A methionine on one of the target's helices sat at the heart of this site, with hydrophobic neighbours around it and charged residues at the edges. The target was a PucR family transcriptional regulator from Nocardia.

Target sequence: MEYTLARSGAARADLAAVLNPLDDQPQLAQTLELYLDTDFNQLATARALYVHRNTVTYRLSRIHELTGFDPASTAGAVQLAAARMARRIHSGHFTG

Starting 90-residue minibinder: DEEELEDFSEEELEELEKEVKANKKLMRRIIRIAYKEVRDFKKKNPDDKKAVRAVLKEAKSIEAIARSYLAFLDRLEKEIKKRRAKAKAS

A model of the two together, with the target as the first chain:
């Protein structure tokens, strides 16, 4: 029996913790927030941040490195969306 | 879990509910698009069965992840509505 892995509360806390590496990375956290809010749209994210699209591409690759989920893939973006939602419930916001 | 939502104000619960609903719509759209892309690929490449199987496998993977998130969102939405209804009853 996969005891600890099956626990709902523990799985939720683990999912919320996925974003902890972004606590000291405010530009990456803001970029991810806007990316998720624009339905995974890199160009819309760049416009909202007033940066070049290449800056968004770079920051998404850094988010991938730090969190282990690739925002540029649909599967990774969904996992990061779930992580943000879990974090909001668990801690109430992005920043620590 | 209902304890995690204890400190949310009515305004925060309303905003969270809107976000949950938007995320649910997005997940349903993602699933539809994933399978539409399989159908479109099959029409353009009817004889390449190995490639069609690979595209379908990817769509099933996307669906599994999206439905897992939908299950979480459904539970969260029920808890939000329950707490908002309790606040109105007081």
């Amino acid at each position: 029996m996969e005891y600890t892995l099956a626990r709902s509360g523990a799985a939720r806390a683990d999912l919320a913790a996925v974003l902890n590496p972004l606590d000291d990375q405010p530009q990456l956290a803001q970029t991810l927030e806007l990316y998720l809010d624009t339905d995974f749209n890199q160009l819309a994210t760049a416009r909202a941040l007033y940066v070049h699209r290449n800056t968004v591409t770079y920051r998404l690759s850094r988010i991938h490195e730090l969190t282990g989920f690739d925002p540029a893939s649909t599967a990774g973006a969904v996992q990061l969306a779930a992580a943000r939602m879990a974090r909001r419930i668990h801690s109430g916001h992005f920043t620590g | 879990d209902e304890e995690e939502l204890e400190d949310f104000s009515e305004e925060e619960l309303e905003e969270l509910e809107k976000e949950v609903k938007a995320n649910k719509k997005l997940m349903r759209r993602i699933i539809r698009i994933a399978y539409k892309e399989v159908r479109d690929f099959k029409k353009k490449n009817p004889d390449d069965k190995k490639a069609v199987r690979a595209v379908l496998k990817e769509a099933k993977s996307i669906e599994a992840i999206a439905r897992s998130y939908l299950a979480f969102l459904d539970r969260l939405e029920k808890e939000i509505k329950k707490r908002r209804a309790k606040a109105k009853a007081s």

The binder's second and third helices lay against that methionine, Met85, while its first reached the target's Arg12. Every structure and binding outcome here was predicted by computer, not measured.

## Trial 1

The first replacements were Glu19 to Tyr and Ile30 to Asp, in the second helix. Glu19 had formed salt bridges with target Arg84 and Arg88, and Ile30 had touched Phe40 and Thr74. The change was predicted to hurt binding badly. No reliable pose emerged, perhaps because it removed charge pairing and put an acid beside an aromatic ring.

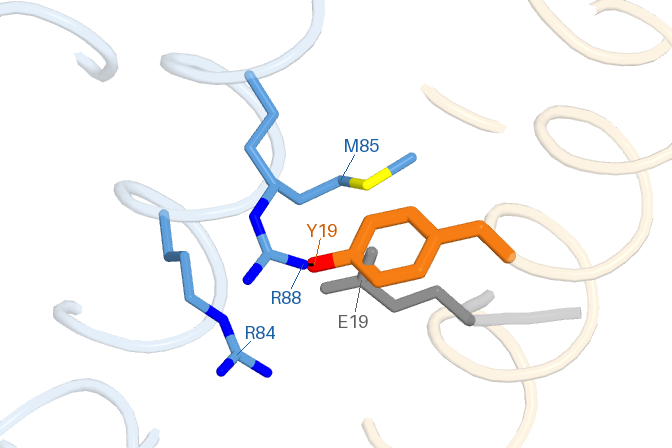
Glu19 to Tyr near target Arg84, Met85 and Arg88, with the old side chain gray, the new orange and target residues blue. Only one of the repeated predictions is pictured each time, with dashes for its possible hydrogen bonds; the text follows the consensus of the predictions, so the two can differ.

## Trial 2

Leu16, which grazed target Met85, went to Phe, and Leu26, against target Asp39 and Phe40, to Ile. With these applied, contact was expected to weaken sharply. The binder could not be placed confidently, leaving the cause unclear.

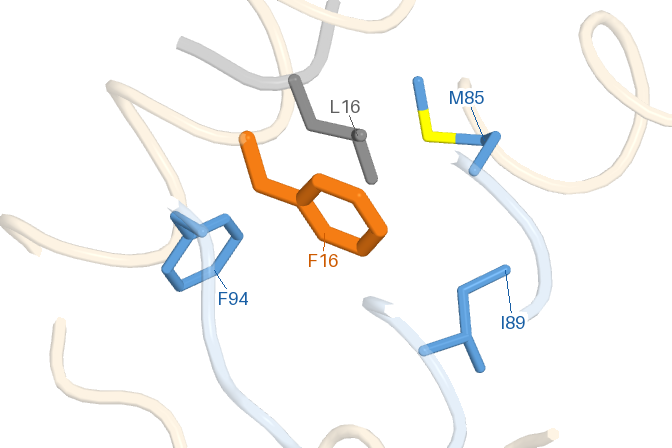
Leu16 to Phe near target Met85, Ile89 and Phe94.

## Trial 3

Next came Leu5 to Ala, Phe72 to Trp and Leu73 to Phe. Leu5 had grazed target Ile89, Phe72 had touched Arg12, Met85 and Ile89, and Leu73 had met Met85. Relative to the best design so far, these weakened the predicted association. Both new rings reached target Ala82 and the binder shifted, suggesting too much bulk.

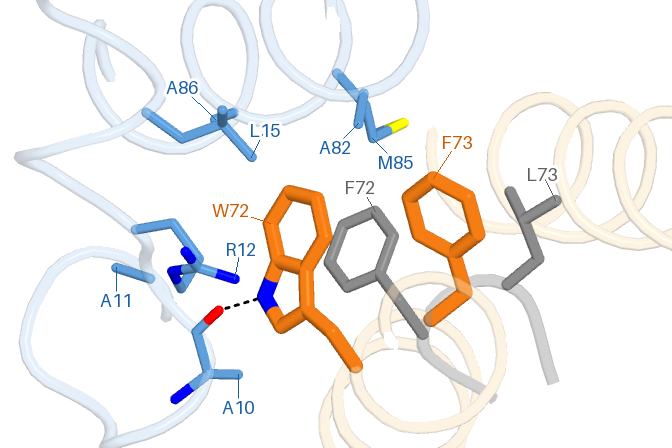
Phe72 to Trp and Leu73 to Phe near target Arg12, Ala82 and Met85.

## Trial 4

Glu19 to Arg, Leu26 to Ile and Leu73 to Phe altered partners of target Arg84 and Arg88, Phe40, and Met85, respectively. The variant was predicted to be a much weaker binder. Its placement was uncertain, with repulsion between arginines one plausible contributor.

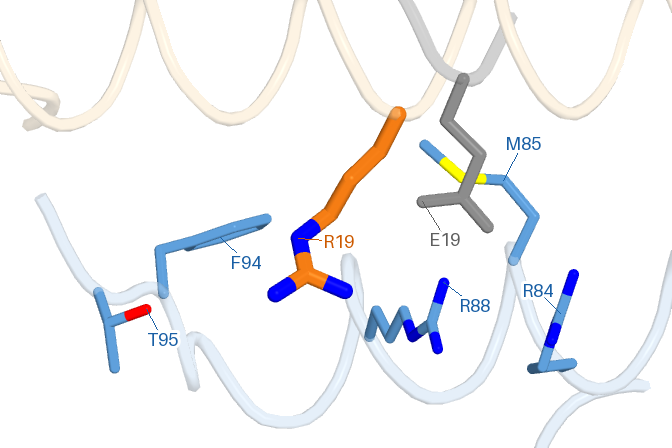
Glu19 to Arg near target Arg84 and Arg88.

## Trial 5

Leu5, near target Ile89, went to Lys, and Leu26, against target Asp39 and Phe40, to Trp. According to the prediction, the binder became far worse at holding the target. Lys5 found no steady partner, while Trp26 met target Phe40 and Ala81. The binder shifted, possibly to accommodate that ring.

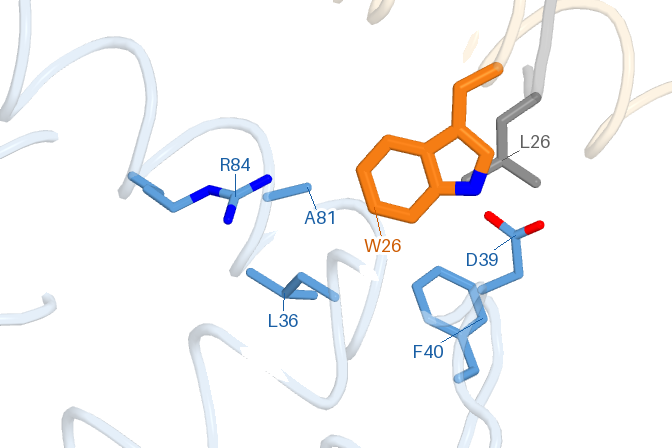
Leu26 to Trp near target Asp39, Phe40 and Ala81.

## Trial 6

This trial combined Leu16 to Met, Arg29 to Asp and Ile65 to His. Leu16 had grazed target Met85, Arg29 had paired with Asp39, and Ile65 had covered Ala75, Val78 and Gln79. The change hurt predicted binding severely. No dependable pose remained, perhaps reflecting opposed acids and a polar ring on a largely hydrophobic patch.

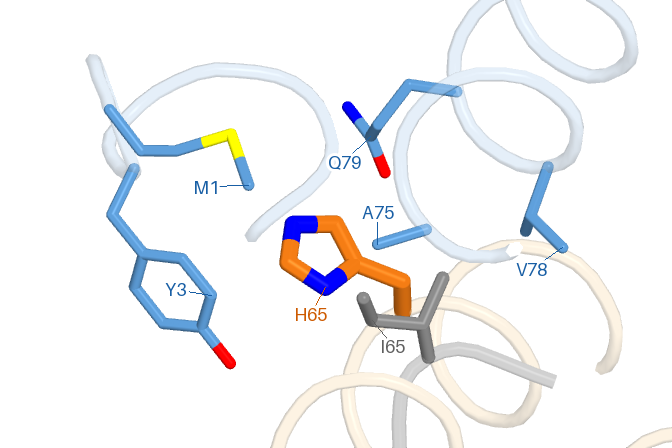
Ile65 to His near target Ala75, Val78 and Gln79.

## Trial 7

Asp1, barely reaching target Arg12, went to Met, and Tyr69 to Phe. The tyrosine had touched target Val78, Ala81, Ala82 and Met85, hydrogen bonding to Ala81's backbone. With both applied, contact was expected to strengthen, and this became the best design so far. Phe69 kept the packing without the bond, Met1 rested on Arg12, and binder Leu5, Phe8 and Leu16 closed around target Ile89. Broader hydrophobic contact probably helped, though neither replacement was tested alone.

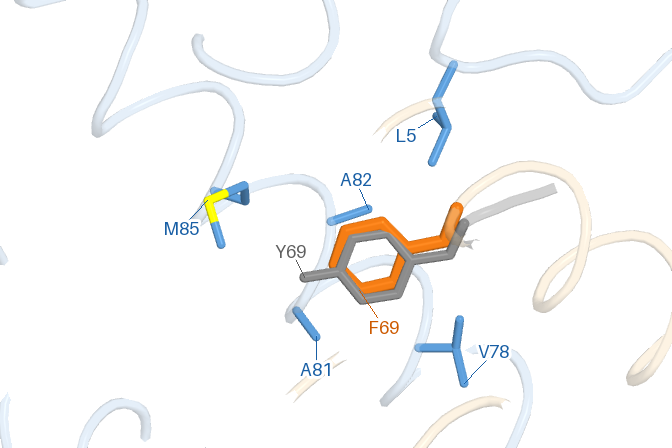
Tyr69 to Phe near target Val78, Ala81, Ala82 and Met85.

## Trial 8

On that new background came Glu4 to Asp, Ile62 to Thr and Phe72 to Met. Glu4 had paired with target Arg12, Ile62 had touched Thr74, and Phe72 had spanned Ala6, Arg12, Met85, Ala86 and Ile89. The replacements weakened the modelled association. Asp4 lost the salt bridge, Thr62 made only glancing contact, and Met72 kept just Met85 and Ala86, suggesting that the smaller side chains fell short.

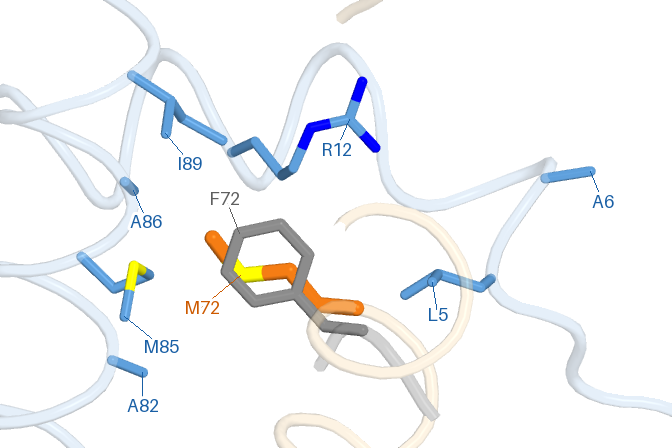
Phe72 to Met near target Arg12, Met85, Ala86 and Ile89.

## Trial 9

Along the third helix, Ile65 went to Phe, Ser68 to Thr and Leu76 to Ala. The first two had shared target Tyr3, while Leu76 had covered Met85 and Ile89. Versus the best design so far, this was computed to be a far weaker binder. Phe65 and Thr68 reached target Leu5, but Ala76 and Phe72 lost Met85, whose uncovering may have been costly.

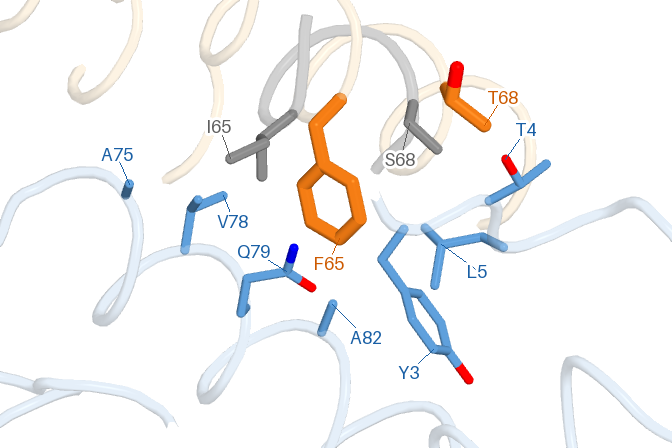
Ile65 to Phe and Ser68 to Thr near target Tyr3, Leu5 and Val78.

## Trial 10

Glu19, the partner of target Arg84 and Arg88, went to Lys, while against target Met85, Phe69 went to Leu and Phe72 to Tyr. The prediction made this binder much worse at holding the target. No trustworthy pose resulted; charge repulsion or disturbed aromatic packing could have contributed.

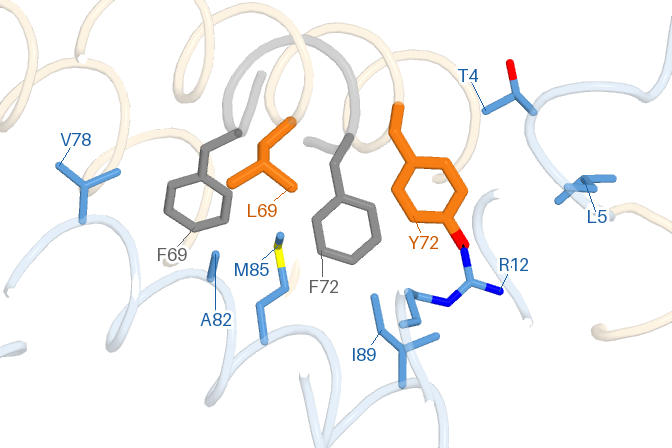
Phe72 to Tyr and Phe69 to Leu near target Arg12, Ala82 and Met85.

## Trial 11

Glu4 went to Met and Leu16 to Tyr. Both had touched target Ile89, and Glu4 had also paired with Arg12. The change was predicted to hurt binding greatly. The pose was unresolved, though methionine could not have preserved that salt bridge.

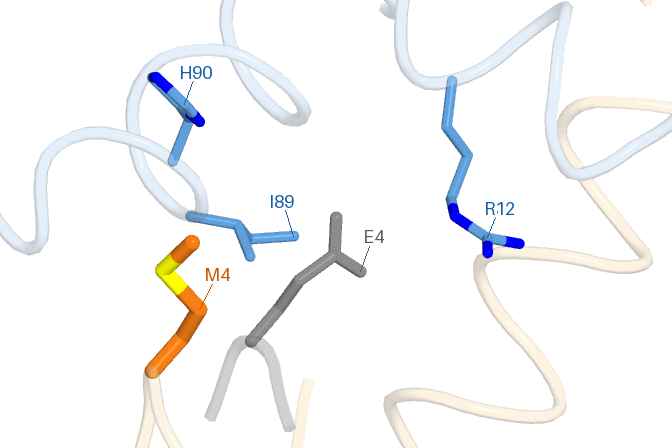
Glu4 to Met near target Arg12, Ile89 and His90.

## Trial 12

Asp7, barely reaching target His93, went to Glu; Leu16, on target Ile89, to Lys; and Met27, on target Val78, to Leu. Once these were applied, modelled contact weakened drastically. No convincing pose emerged, possibly because lysine brought charge to a hydrophobic contact.

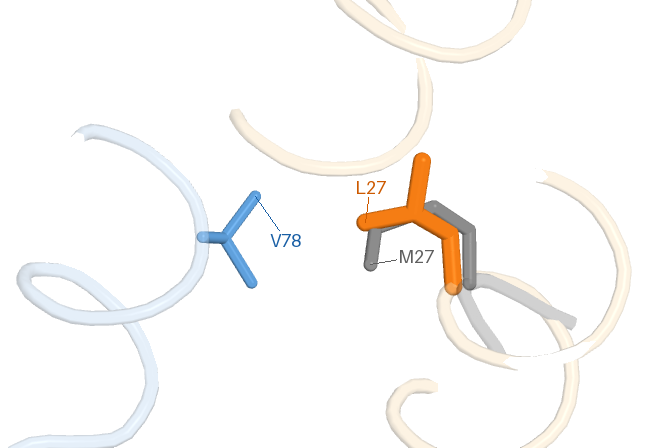
Met27 to Leu near target Val78, overlaid on the earlier design's pose.

## Trial 13

Here Leu5 went to Trp, Ser68 to Val and Phe72 to Asp. Leu5 had touched target Ile89, Ser68 had bonded to Tyr3's backbone, and Phe72 had covered the Met85 patch. Together they greatly weakened the predicted association. Trp5 had no lasting contact, Val68 met target Thr4, and Asp72 bonded to the backbone of target Leu5 and Ala6. That apparently could not compensate for positions 69, 72 and 73 all leaving Met85.

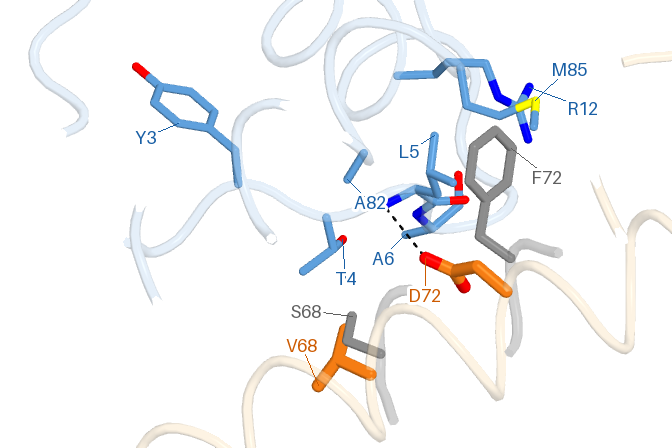
Phe72 to Asp and Ser68 to Val near target Thr4, Leu5, Ala6 and Met85.

## Trial 14

Leu5 to Trp returned, with Leu73 to Gln and Arg75 to Phe. The leucines had touched target Ile89 and Met85, respectively, and Arg75 had grazed Ala6. This variant was expected to be much the weaker binder. Phe75 reached target Ala6 and Arg12, but Trp5 lost contact, Gln73 only brushed Met85, and Glu4's salt bridge disappeared. Those losses probably outweighed the gain.

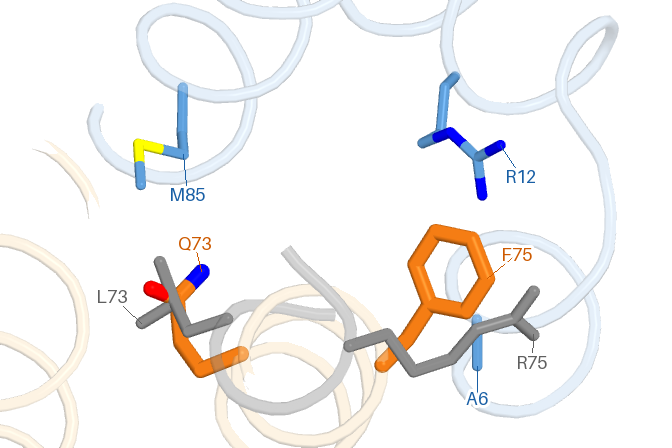
Arg75 to Phe and Leu73 to Gln near target Ala6, Arg12 and Met85.

## Trial 15

Asp7, near target His93, went to Gly; Glu12, without a steady partner, to Ala; and Leu26, against target Asp39 and Phe40, to Ser. According to the prediction, the binder held the target about as well, and the replacements were not kept. Gly7 made no steady contact, Ala12 brushed target Phe94, and Ser26 hydrogen bonded to Asp39, perhaps offsetting lost packing.

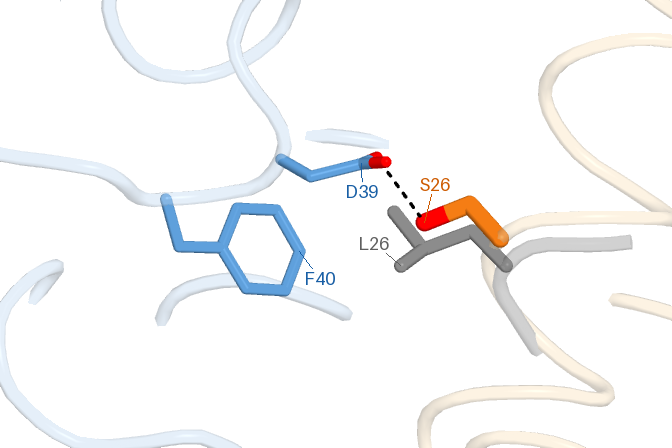
Leu26 to Ser near target Asp39 and Phe40.

## Trial 16

Leu26 went to Gln, Ile30 to Thr and Arg75 to Glu. Leu26 had touched target Asp39 and Phe40, Ile30 had met Phe40 and Thr74, and Arg75 had grazed Ala6. The change helped predicted binding and was kept. Gln26 retained Phe40 while hydrogen bonding to target Asp39 and the Leu36 backbone. Thr30 and Glu75 touched only lightly, and Glu19 lost target Arg84 and Met85. The new bonds may explain the gain, but no replacement was isolated.

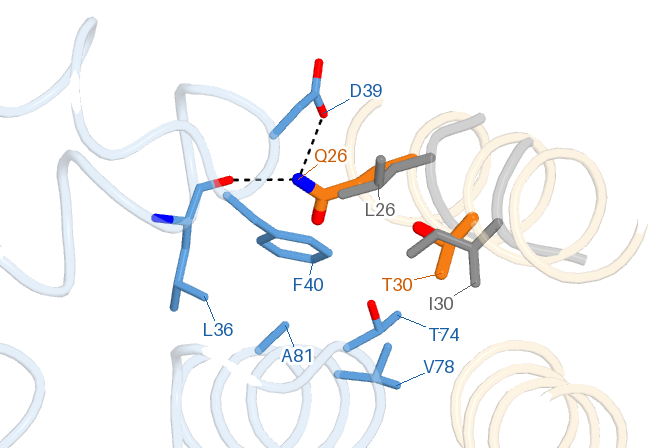
Leu26 to Gln and Ile30 to Thr near target Leu36, Asp39, Phe40 and Thr74.

## The resulting design

The best design overall carried Met1, Gln26, Thr30, Phe69 and Glu75. It was predicted to bind far better than the start, with a confidently modelled interface.

Final sequence: MEEELEDFSEEELEELEKEVKANKKQMRRTIRIAYKEVRDFKKKNPDDKKAVRAVLKEAKSIEAIARSFLAFLDELEKEIKKRRAKAKAS

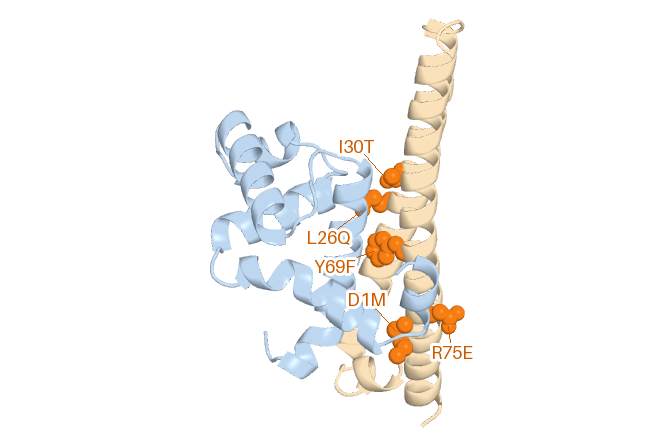
The final complex, with the target pale blue, the binder pale orange and replaced side chains as orange spheres.

So what did this target want? The predictions favored hydrophobic cover for its Met85 and Ile89, from binder Phe69, Phe72, Leu73 and Leu76, supported by Leu5, Phe8 and Leu16. Binder Met27, Ile62 and Ile65 extended that cover across target Thr74, Ala75 and Val78. At the edges, they favored glutamates at 4 and 19, facing target Arg12 and Arg88, and a hydrogen bonding side chain such as glutamine at 26, facing Asp39.

Because replacements always came in groups, the warnings are inferences. The predictions disfavored designs that put positive charge at 19, replaced Glu4, Leu16 or Phe72, placed rings at 65, or brought small or polar side chains to the hydrophobic positions around target Met85.